The target was NasT, a response regulator from Klebsiella pneumoniae, or possibly one domain of it. The site lay on the helices toward its C-terminus, where nonpolar side chains sat among charged and polar ones.

Target sequence: MEEQLIDDLLDATDALLADDAPGWQAGEEDDCVTPRLDKQLLPLVRQQAYELQQLSSQLASLKDALEERKLIEKAKSLLMTHQGMQEEQAWQTLRKMAMDKNQRMVEIARALLMVKAIWPLTPKE

The starting design was a helical minibinder of 94 residues: SSEDEKIIKTLKGLAFLVDVLKDWVEDIKNNGDDSEEEREAAKKLIKFLIEGAKKVIDMIENKPDLSEDERELLREFKKAKKTLEELLEELENA

Computed backbone of the complex, before any changes:
């Protein structure tokens, strides 16, 4: 669900749940079940929209983490393929470089991939 | 141009890695840590960066007419390569 749709729903239900919400009630002496269902149903819809907003935010964070992990995996593969490092050695190299500069591992990975982009201009053994 | 943009990105990445490697080599030297694997990994990476910098330097130097911007890029790549060579020597002597 798009984040804009969730925001729109929350805005709409907030307006409907306001104490001065327009004309949803049949009057002061309302014996119709419909106005009571509206007041009971709208808080539930609002709660669900809030939970969807939280889930959407969590999904966005997970997508960002996956993209960063992909970059780190590419940098690890570069060290293994072009430097003859074992997987553990490549991982420890990235980690050590990040720790020594107090940088995130993805920043080290980005720098390695930037350098790699031009490095071999010809097919290579 | 698109090729100039790649060279500038490469210099940015190289400069960052040189700064990182300065700290890593200093850490190896100061700790007295005899982790041969750590020192060997740093040497491998430094040699890789030296070779790459040499290839970029050769590519720029082979152009018939260098602009002032291209001459500045050449100076920066040569500076980075020299720093990497000094770091490698420090690790070989440590």
């Amino acid at each position: 669900m798009e984040e804009q749709l969730i925001d729109d729903l929350l805005d709409a239900t907030d307006a409907l749940l306001a104490d001065d919400a327009p004309g949803w009630q049949a009057g002061e002496e309302d014996d119709c079940v419909t106005p009571r269902l509206d007041k009971q149903l709208l808080p539930l819809v609002r709660q669900q929209a809030y939970e969807l907003q939280q889930l959407s935010s969590q999904l966005a964070s997970l997508k960002d983490a996956l993209e960063e992990r992909k970059l780190i995996e590419k940098a690890k593969s570069l060290l293994m393929t072009h430097q003859g490092m074992q997987e553990e050695q490549a991982w420890q190299t990235l980690r050590k470089m990040a720790m020594d500069k107090n940088q995130r591992m993805v920043e080290i990975a980005r720098a390695l991939l930037m350098v790699k982009a031009i490095w071999p201009l010809t097919p290579k053994e | 141009s698109s090729e100039d943009e790649k060279i500038i990105k490469t210099l940015k990445g190289l400069a960052f890695l040189v700064d990182v490697l300065k700290d890593w080599v200093e850490d190896i030297k100061n700790n007295g840590d005899d982790s041969e694997e750590e020192r060997e990994a740093a040497k491998k990476l430094i040699k890789f960066l030296i070779e790459g910098a040499k290839k970029v330097i050769d590519m720029i130097e082979n152009k018939p007419d260098l602009s002032e911007d291209e001459r500045e890029l050449l100076r920066e790549f040569k500076k980075a390569k020299k720093t990497l060579e000094e770091l490698l020597e420090e690790l070989e002597n440590a």

All structures and outcomes here are computational predictions, and none was checked by experiment. Each trial made substitutions in the binder and was compared with the parent sequence, the best design up to that point.

## Trial 1: positions 17 and 23

Helix 1 received tyrosine in place of Leu17, which lay against target Ala111 and Leu112, and asparagine in place of Asp23, which formed a salt bridge with target Lys101. The variant ranked worse and could not be placed reliably on the target. Tyrosine may have been too bulky, though the lost charge could also have mattered.

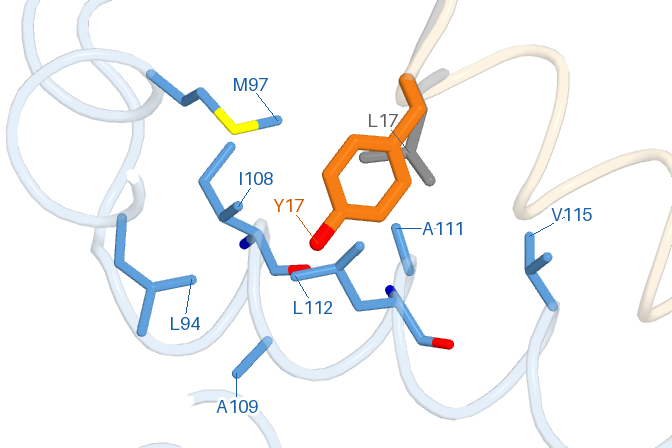
Tyrosine in place of Leu17, overlaid on the parent's pose near target Ala111 and Leu112, with the old side chain gray, the new one orange and target residues blue. The close-ups each come from a single predicted structure, whose polar contacts are dashed; the description keeps to bonds found in a majority of the models.

## Trial 2: positions 7 and 72

Leucine went in place of Ile7, which grazed target Ile118, and arginine in place of Glu72, on helix 3 with no lasting target contact. The ranking was essentially unchanged. So were the contacts, suggesting that both positions were peripheral.

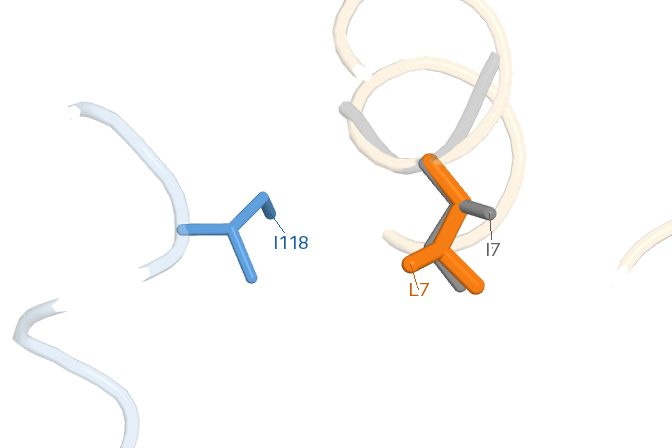
Leucine in place of Ile7, beside target Ile118.

## Trial 3: positions 6, 14 and 17

Tyrosine in place of Leu17 returned, with valine in place of Lys6 and methionine in place of Leu14, residues that only brushed target Ile118 and Val115, respectively. The predicted effect was negative, and no dependable pose emerged. Tyr17, shared with trial 1, was the likeliest cause, although it was never tried alone.

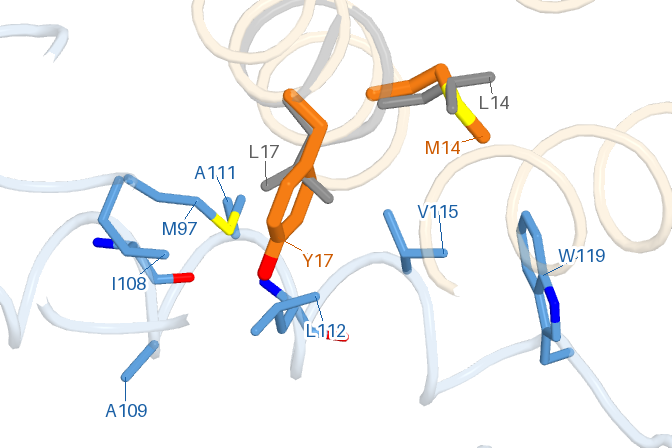
Tyrosine in place of Leu17 and methionine in place of Leu14, overlaid on the parent's pose near target Ala111, Leu112 and Val115.

## Trial 4: positions 23 and 24

Alanine in place of Asp23, the partner of target Lys101, accompanied threonine in place of Trp24, which covered target Thr93, Lys96 and Met97. This design ranked better and became the parent sequence. Ala23 rested on target Asp100, Thr24 hydrogen-bonded to it, and both Thr24 and binder Ile28 contacted target Lys96. Smaller, uncharged side chains probably let helix 1 settle against this polar patch.

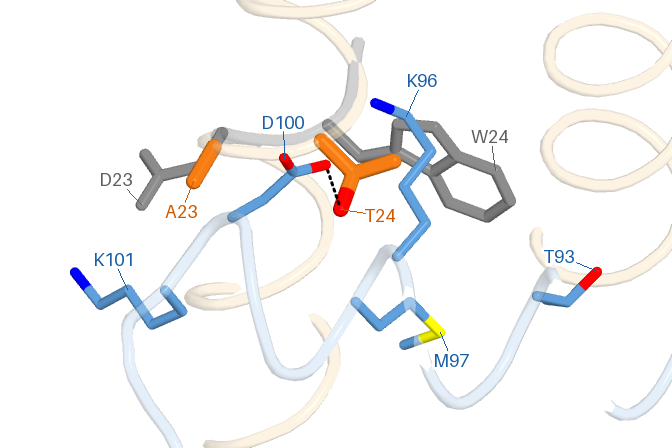
Threonine in place of Trp24 and alanine in place of Asp23, near target Lys96, Asp100 and Lys101.

## Trial 5: positions 9, 37 and 41

Glutamate went in place of Lys9, which leaned on target Met114. Helix 2 took aspartate in place of Glu37, which skimmed target Gln89, and glycine in place of Ala41, which pressed against it.

The design was predicted to bind far more tightly, and all three substitutions were kept. Glu9 still met Met114, Asp37 made a backbone hydrogen bond with Gln89, and Gly41 made only faint contact. Binder Lys44 gained target Met85, while binder Leu45 and Phe48 reached target Leu112. Removing the methyl group at 41 may have let helix 2 sit closer, but no substitution was isolated.

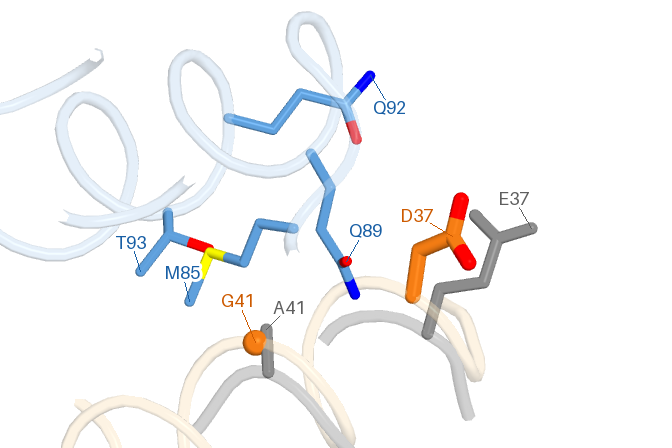
Glycine in place of Ala41 and aspartate in place of Glu37, near target Met85, Gln89 and Thr93.

## Trial 6: positions 49 and 55

Helix 2 received methionine in place of Leu49, which contacted target Val115, and threonine in place of Lys55, which lay along target Trp119 and Thr122. The predicted effect was strongly negative. Met49 held no stable contact, Thr55 met target Leu121 instead, and binder Phe48 lost target Leu112 and Val115. The nonpolar packing around Phe48 had apparently loosened.

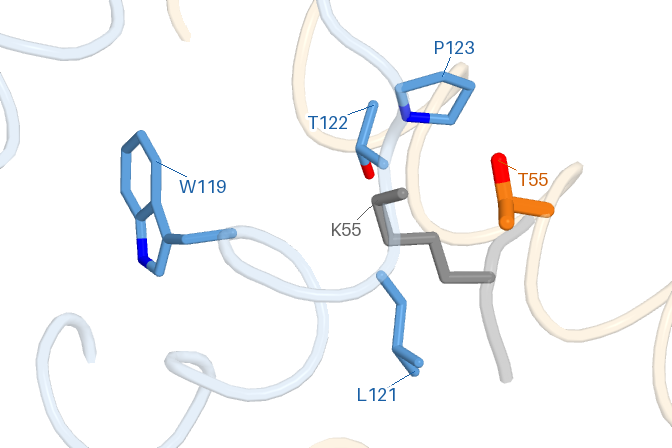
Threonine in place of Lys55, near target Trp119, Leu121 and Thr122.

## Trial 7: positions 9 and 34

Phenylalanine went in place of Glu9, against target Met114, and glutamine in place of Asp34, a loop residue grazing target Lys96. The variant ranked far worse. Phe9 added target Ala117, but Gln34 had no lasting contact, binder Leu45 and Phe48 lost target Leu112, and Phe48 also lost Val115. A gain at the edge seemed to come at the center's expense.

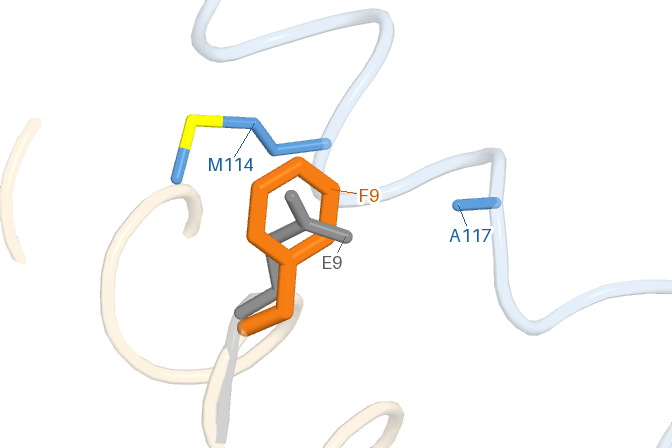
Phenylalanine in place of Glu9, beside target Met114 and Ala117.

## Trial 8: positions 19, 27 and 45

Glycine in place of Asp19 and serine in place of Asp27 altered the salt-bridge partners of target Lys101 and Lys96, respectively. Glycine also went in place of Leu45, which touched target Met97 and Leu112. Predicted binding was much weaker, with no trustworthy pose. Losing both salt bridges and a nonpolar contact, while adding two helix-weakening glycines, offered several possible causes.

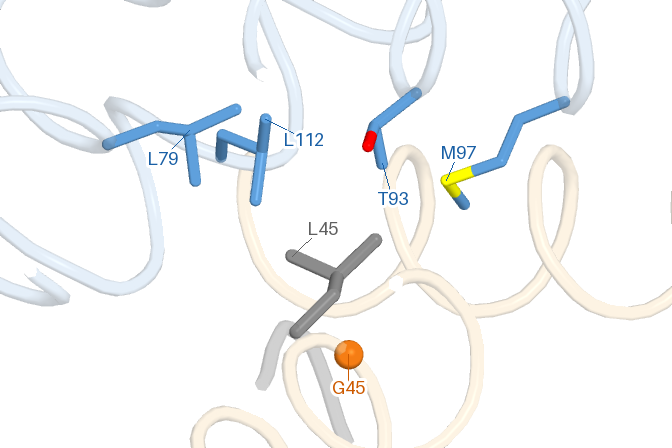
Glycine in place of Leu45, overlaid on the parent's pose near target Met97 and Leu112.

## Trial 9: positions 9 and 48

Arginine in place of Glu9, beside target Met114, came with methionine in place of Phe48, whose ring sat among target Leu78, His82, Gln83, Leu112, Val115, Lys116 and Trp119. The pair ranked far worse and left the pose uncertain. Flexible methionine probably could not fill the ring's pocket, though reversing the charge at 9 may have contributed.

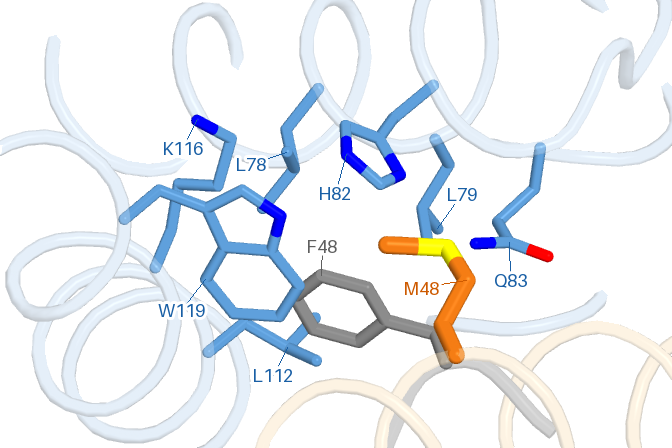
Methionine in place of Phe48, overlaid on the parent's pose among target Leu78, Leu112 and Trp119.

## Trial 10: positions 45 and 56

Helix 2 took valine in place of Leu45, which touched target Met97 and Leu112, and alanine in place of Val56, which touched target Ile118. The predicted effect was positive, making this the new parent sequence. Val45 kept Met97 and exchanged Leu112 for target Leu79, while Ala56 kept Ile118. Binder Lys55 gained Ile118 and binder Met59 gained target Leu121, so trimming these side chains while keeping them nonpolar plausibly allowed a closer fit.

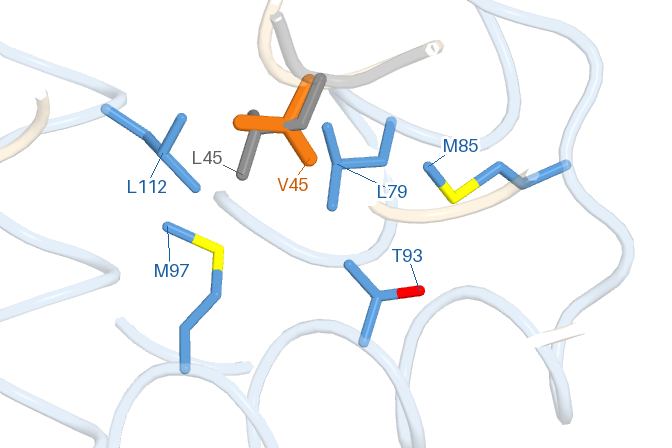
Valine in place of Leu45, near target Leu79, Met97 and Leu112.

## Trial 11: positions 10 and 13

Alanine went in place of Thr10, which hydrogen-bonded to the backbone of target Met114, and in place of Gly13, which skimmed target Ala111, Met114 and Val115. The predicted effect was neutral, and neither was kept. Ala13 rested on Ala111 and Met114, and Ala10 took up target Ile118 as binder Lys55, Ala56 and Met59 lost it. Gains and losses seemingly cancelled.

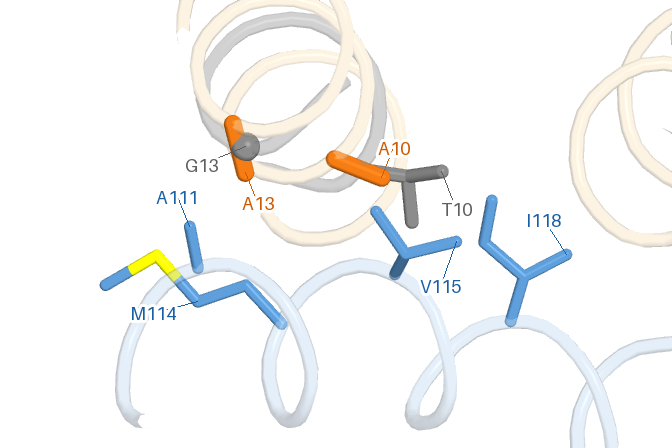
Alanine in place of Thr10 and of Gly13, near target Ala111, Met114 and Ile118.

## Trial 12: positions 10 and 47

Alanine in place of Thr10 was next paired with glutamate in place of Lys47, which brushed target Gln83. The variant ranked level with the parent sequence. Ala10 again took over target Ile118 from helix 2, and binder Lys44 gained a backbone hydrogen bond with Gln83. Glu47 stayed marginal, which may explain why its charge mattered little.

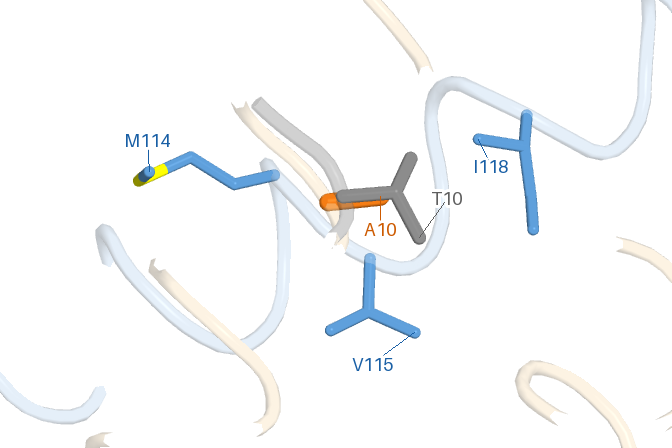
Alanine in place of Thr10, near target Met114, Val115 and Ile118.

## Trial 13: positions 17 and 49

Tryptophan went in place of Leu17, against target Ala111 and Leu112, and tyrosine in place of Leu49, against target Val115. This design was predicted to bind far more weakly. It moved to another surface, where Trp17 met target Leu41, Leu44 and Val45, and Tyr49 hydrogen-bonded to target Gln48. The original site probably lacked room for these rings, consistent with both Tyr17 variants.

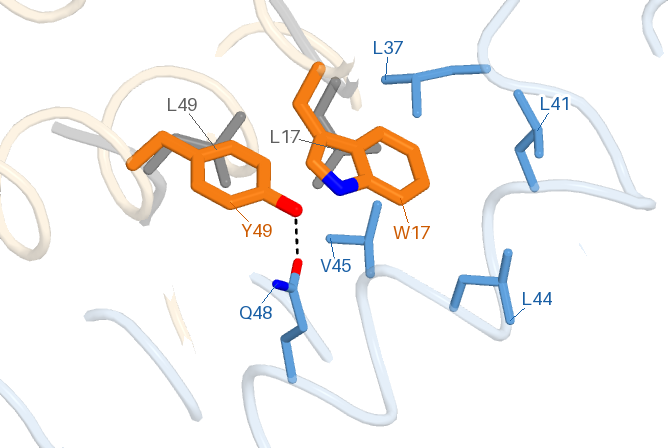
Tryptophan in place of Leu17 and tyrosine in place of Leu49, near target Leu41, Val45 and Gln48, with the parent binder overlaid on the variant's pose.

## Trial 14: positions 13 and 32

Alanine in place of Gly13, near target Ala111, Met114 and Val115, came with proline in place of Gly32, a loop residue without stable target contact. The ranking hardly moved. Ala13 again contacted Ala111 and Met114, but binder Thr10 lost its hydrogen bond and binder Lys55 and Ala56 lost target Ile118. A methyl group apparently fitted, without net benefit.

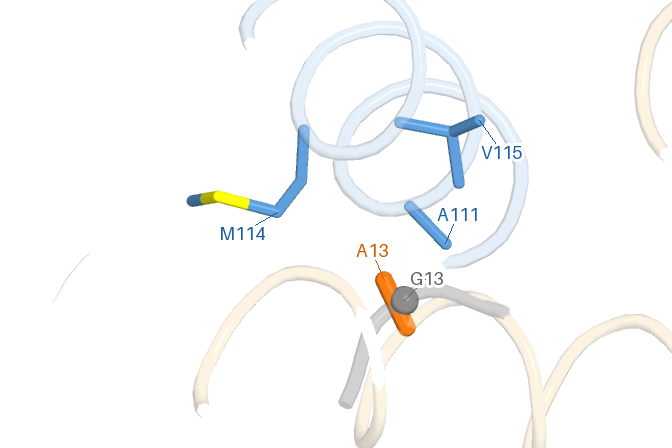
Alanine in place of Gly13, beside target Ala111, Met114 and Val115.

## Trial 15: positions 12, 20 and 28

Helix 1 received aspartate in place of Lys12, which grazed target Met114; arginine in place of Val20, nestled among target Met97, Lys101 and Ile108; and valine in place of Ile28, against target Lys96. The predicted effect was strongly negative, without a reliable pose. Arg20 was the main suspect, bringing bulk and positive charge into a largely nonpolar spot beside a lysine.

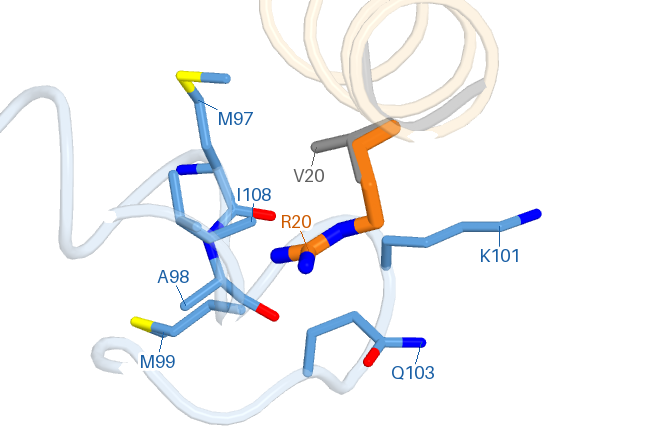
Arginine in place of Val20, overlaid on the parent's pose near target Met97, Lys101 and Ile108.

## Trial 16: positions 21 and 47

Methionine in place of Leu21, which touched target Met97, accompanied glutamate in place of Lys47, near target Gln83. The design ranked about the same. Met21 preserved the contact, as a similarly sized nonpolar residue might. Binder Lys44 gained a backbone hydrogen bond with Gln83, while binder Val45 lost target Leu79.

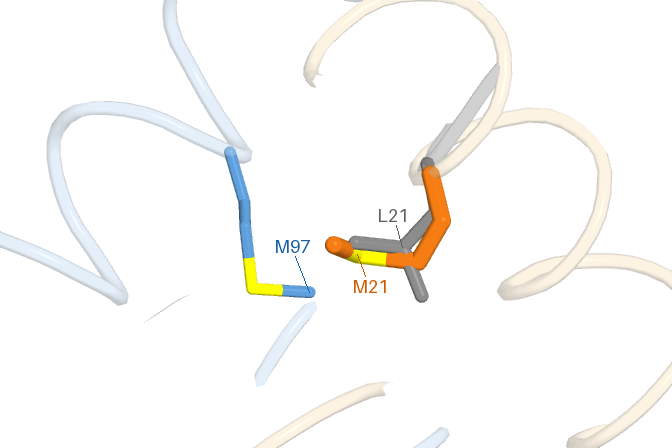
Methionine in place of Leu21, beside target Met97.

## Trial 17: positions 13 and 52

Isoleucine went in place of Gly13, which skimmed target Ala111, Met114 and Val115, and methionine in place of Gly52, which skimmed target Val115, Ile118 and Trp119. The variant ranked far worse. Both new side chains contacted Val115, but the binder shifted: its Thr10 lost the hydrogen bond, its Phe16 lost target Glu107, and its Phe48 lost Val115. The added bulk probably wedged the surfaces apart.

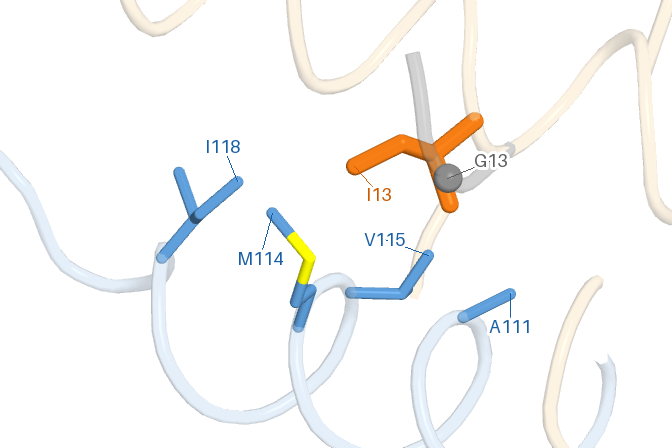
Isoleucine in place of Gly13, near target Ala111, Met114 and Val115.

## Trial 18: positions 10 and 21

Alanine in place of Thr10, the hydrogen-bond partner of target Met114, was combined with methionine in place of Leu21, against target Met97. Predicted binding was little changed. Met21 kept Met97, Ala10 took target Ile118 from binder Lys55 and Ala56, and binder Asp19 lost its salt bridge with target Lys101. Neither polar link seemed essential.

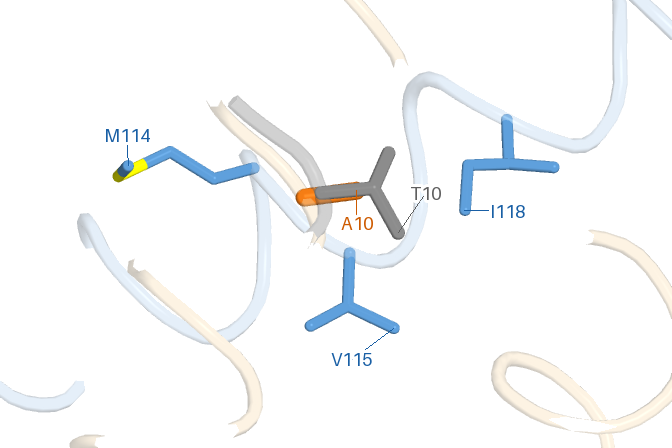
Alanine in place of Thr10, beside target Met114 and Ile118.

## Trial 19: positions 44 and 69

Leucine went in place of Lys44, which lay on target Gln83 and Met85, and in place of Asp69, on helix 3 with no lasting target contact. The predicted effect was negligible. Leu44 kept Met85 and made a backbone hydrogen bond with Gln83, Leu69 stayed clear, and binder Met59 lost target Ile118. The aliphatic stretch of Lys44 probably already did what leucine could.

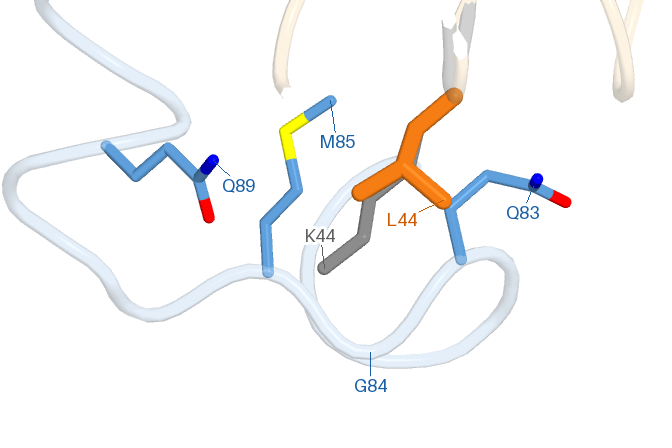
Leucine in place of Lys44, near target Gln83 and Met85.

## What the target wants from a binder

The best design came from trial 10 and ranked far better than the start, with a confidently predicted interface. It carried Glu9, Ala23, Thr24, Asp37, Gly41, Val45 and Ala56.

Final sequence: SSEDEKIIETLKGLAFLVDVLKATVEDIKNNGDDSEDEREGAKKVIKFLIEGAKKAIDMIENKPDLSEDERELLREFKKAKKTLEELLEELENA

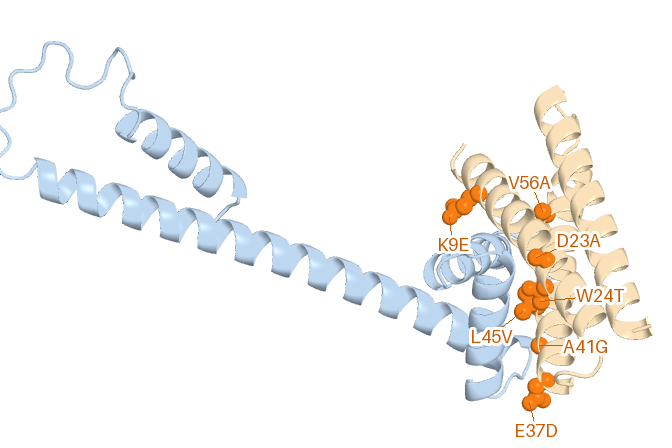
The final complex, with the target pale blue, the binder pale orange and side chains differing from the start as orange spheres.

The predictions favored two closely seated helices with nonpolar centers. On helix 1, binder Phe16, Leu17, Val20 and leucine or methionine at 21 covered target Met97, Ile108, Ala111 and Leu112. On helix 2, the ring of binder Phe48 lay between target Leu78, Leu112 and Trp119, flanked by binder Val45 and Leu49, while the long side chains of binder Lys55 and Met59 reached target Ile118 and Thr122.

Small residues were favored where the binder ran close: glycine or alanine at 13, glycine at 41 and 52, and alanine at 23 and 56. At the polar rim, binder Thr24 hydrogen-bonded to target Asp100, and binder Asp19, Asp27 and Glu38 paired with target Lys101 and Lys96. Glutamate was the preferred residue at binder position 9.

Although substitutions were never tested singly, the predictions argued against aromatic rings at binder position 17, bulk at 13 and 52, arginine at 20, glycine at 45, and replacing Phe48 or Leu49. Extra contacts were not favored when they disturbed the central packing.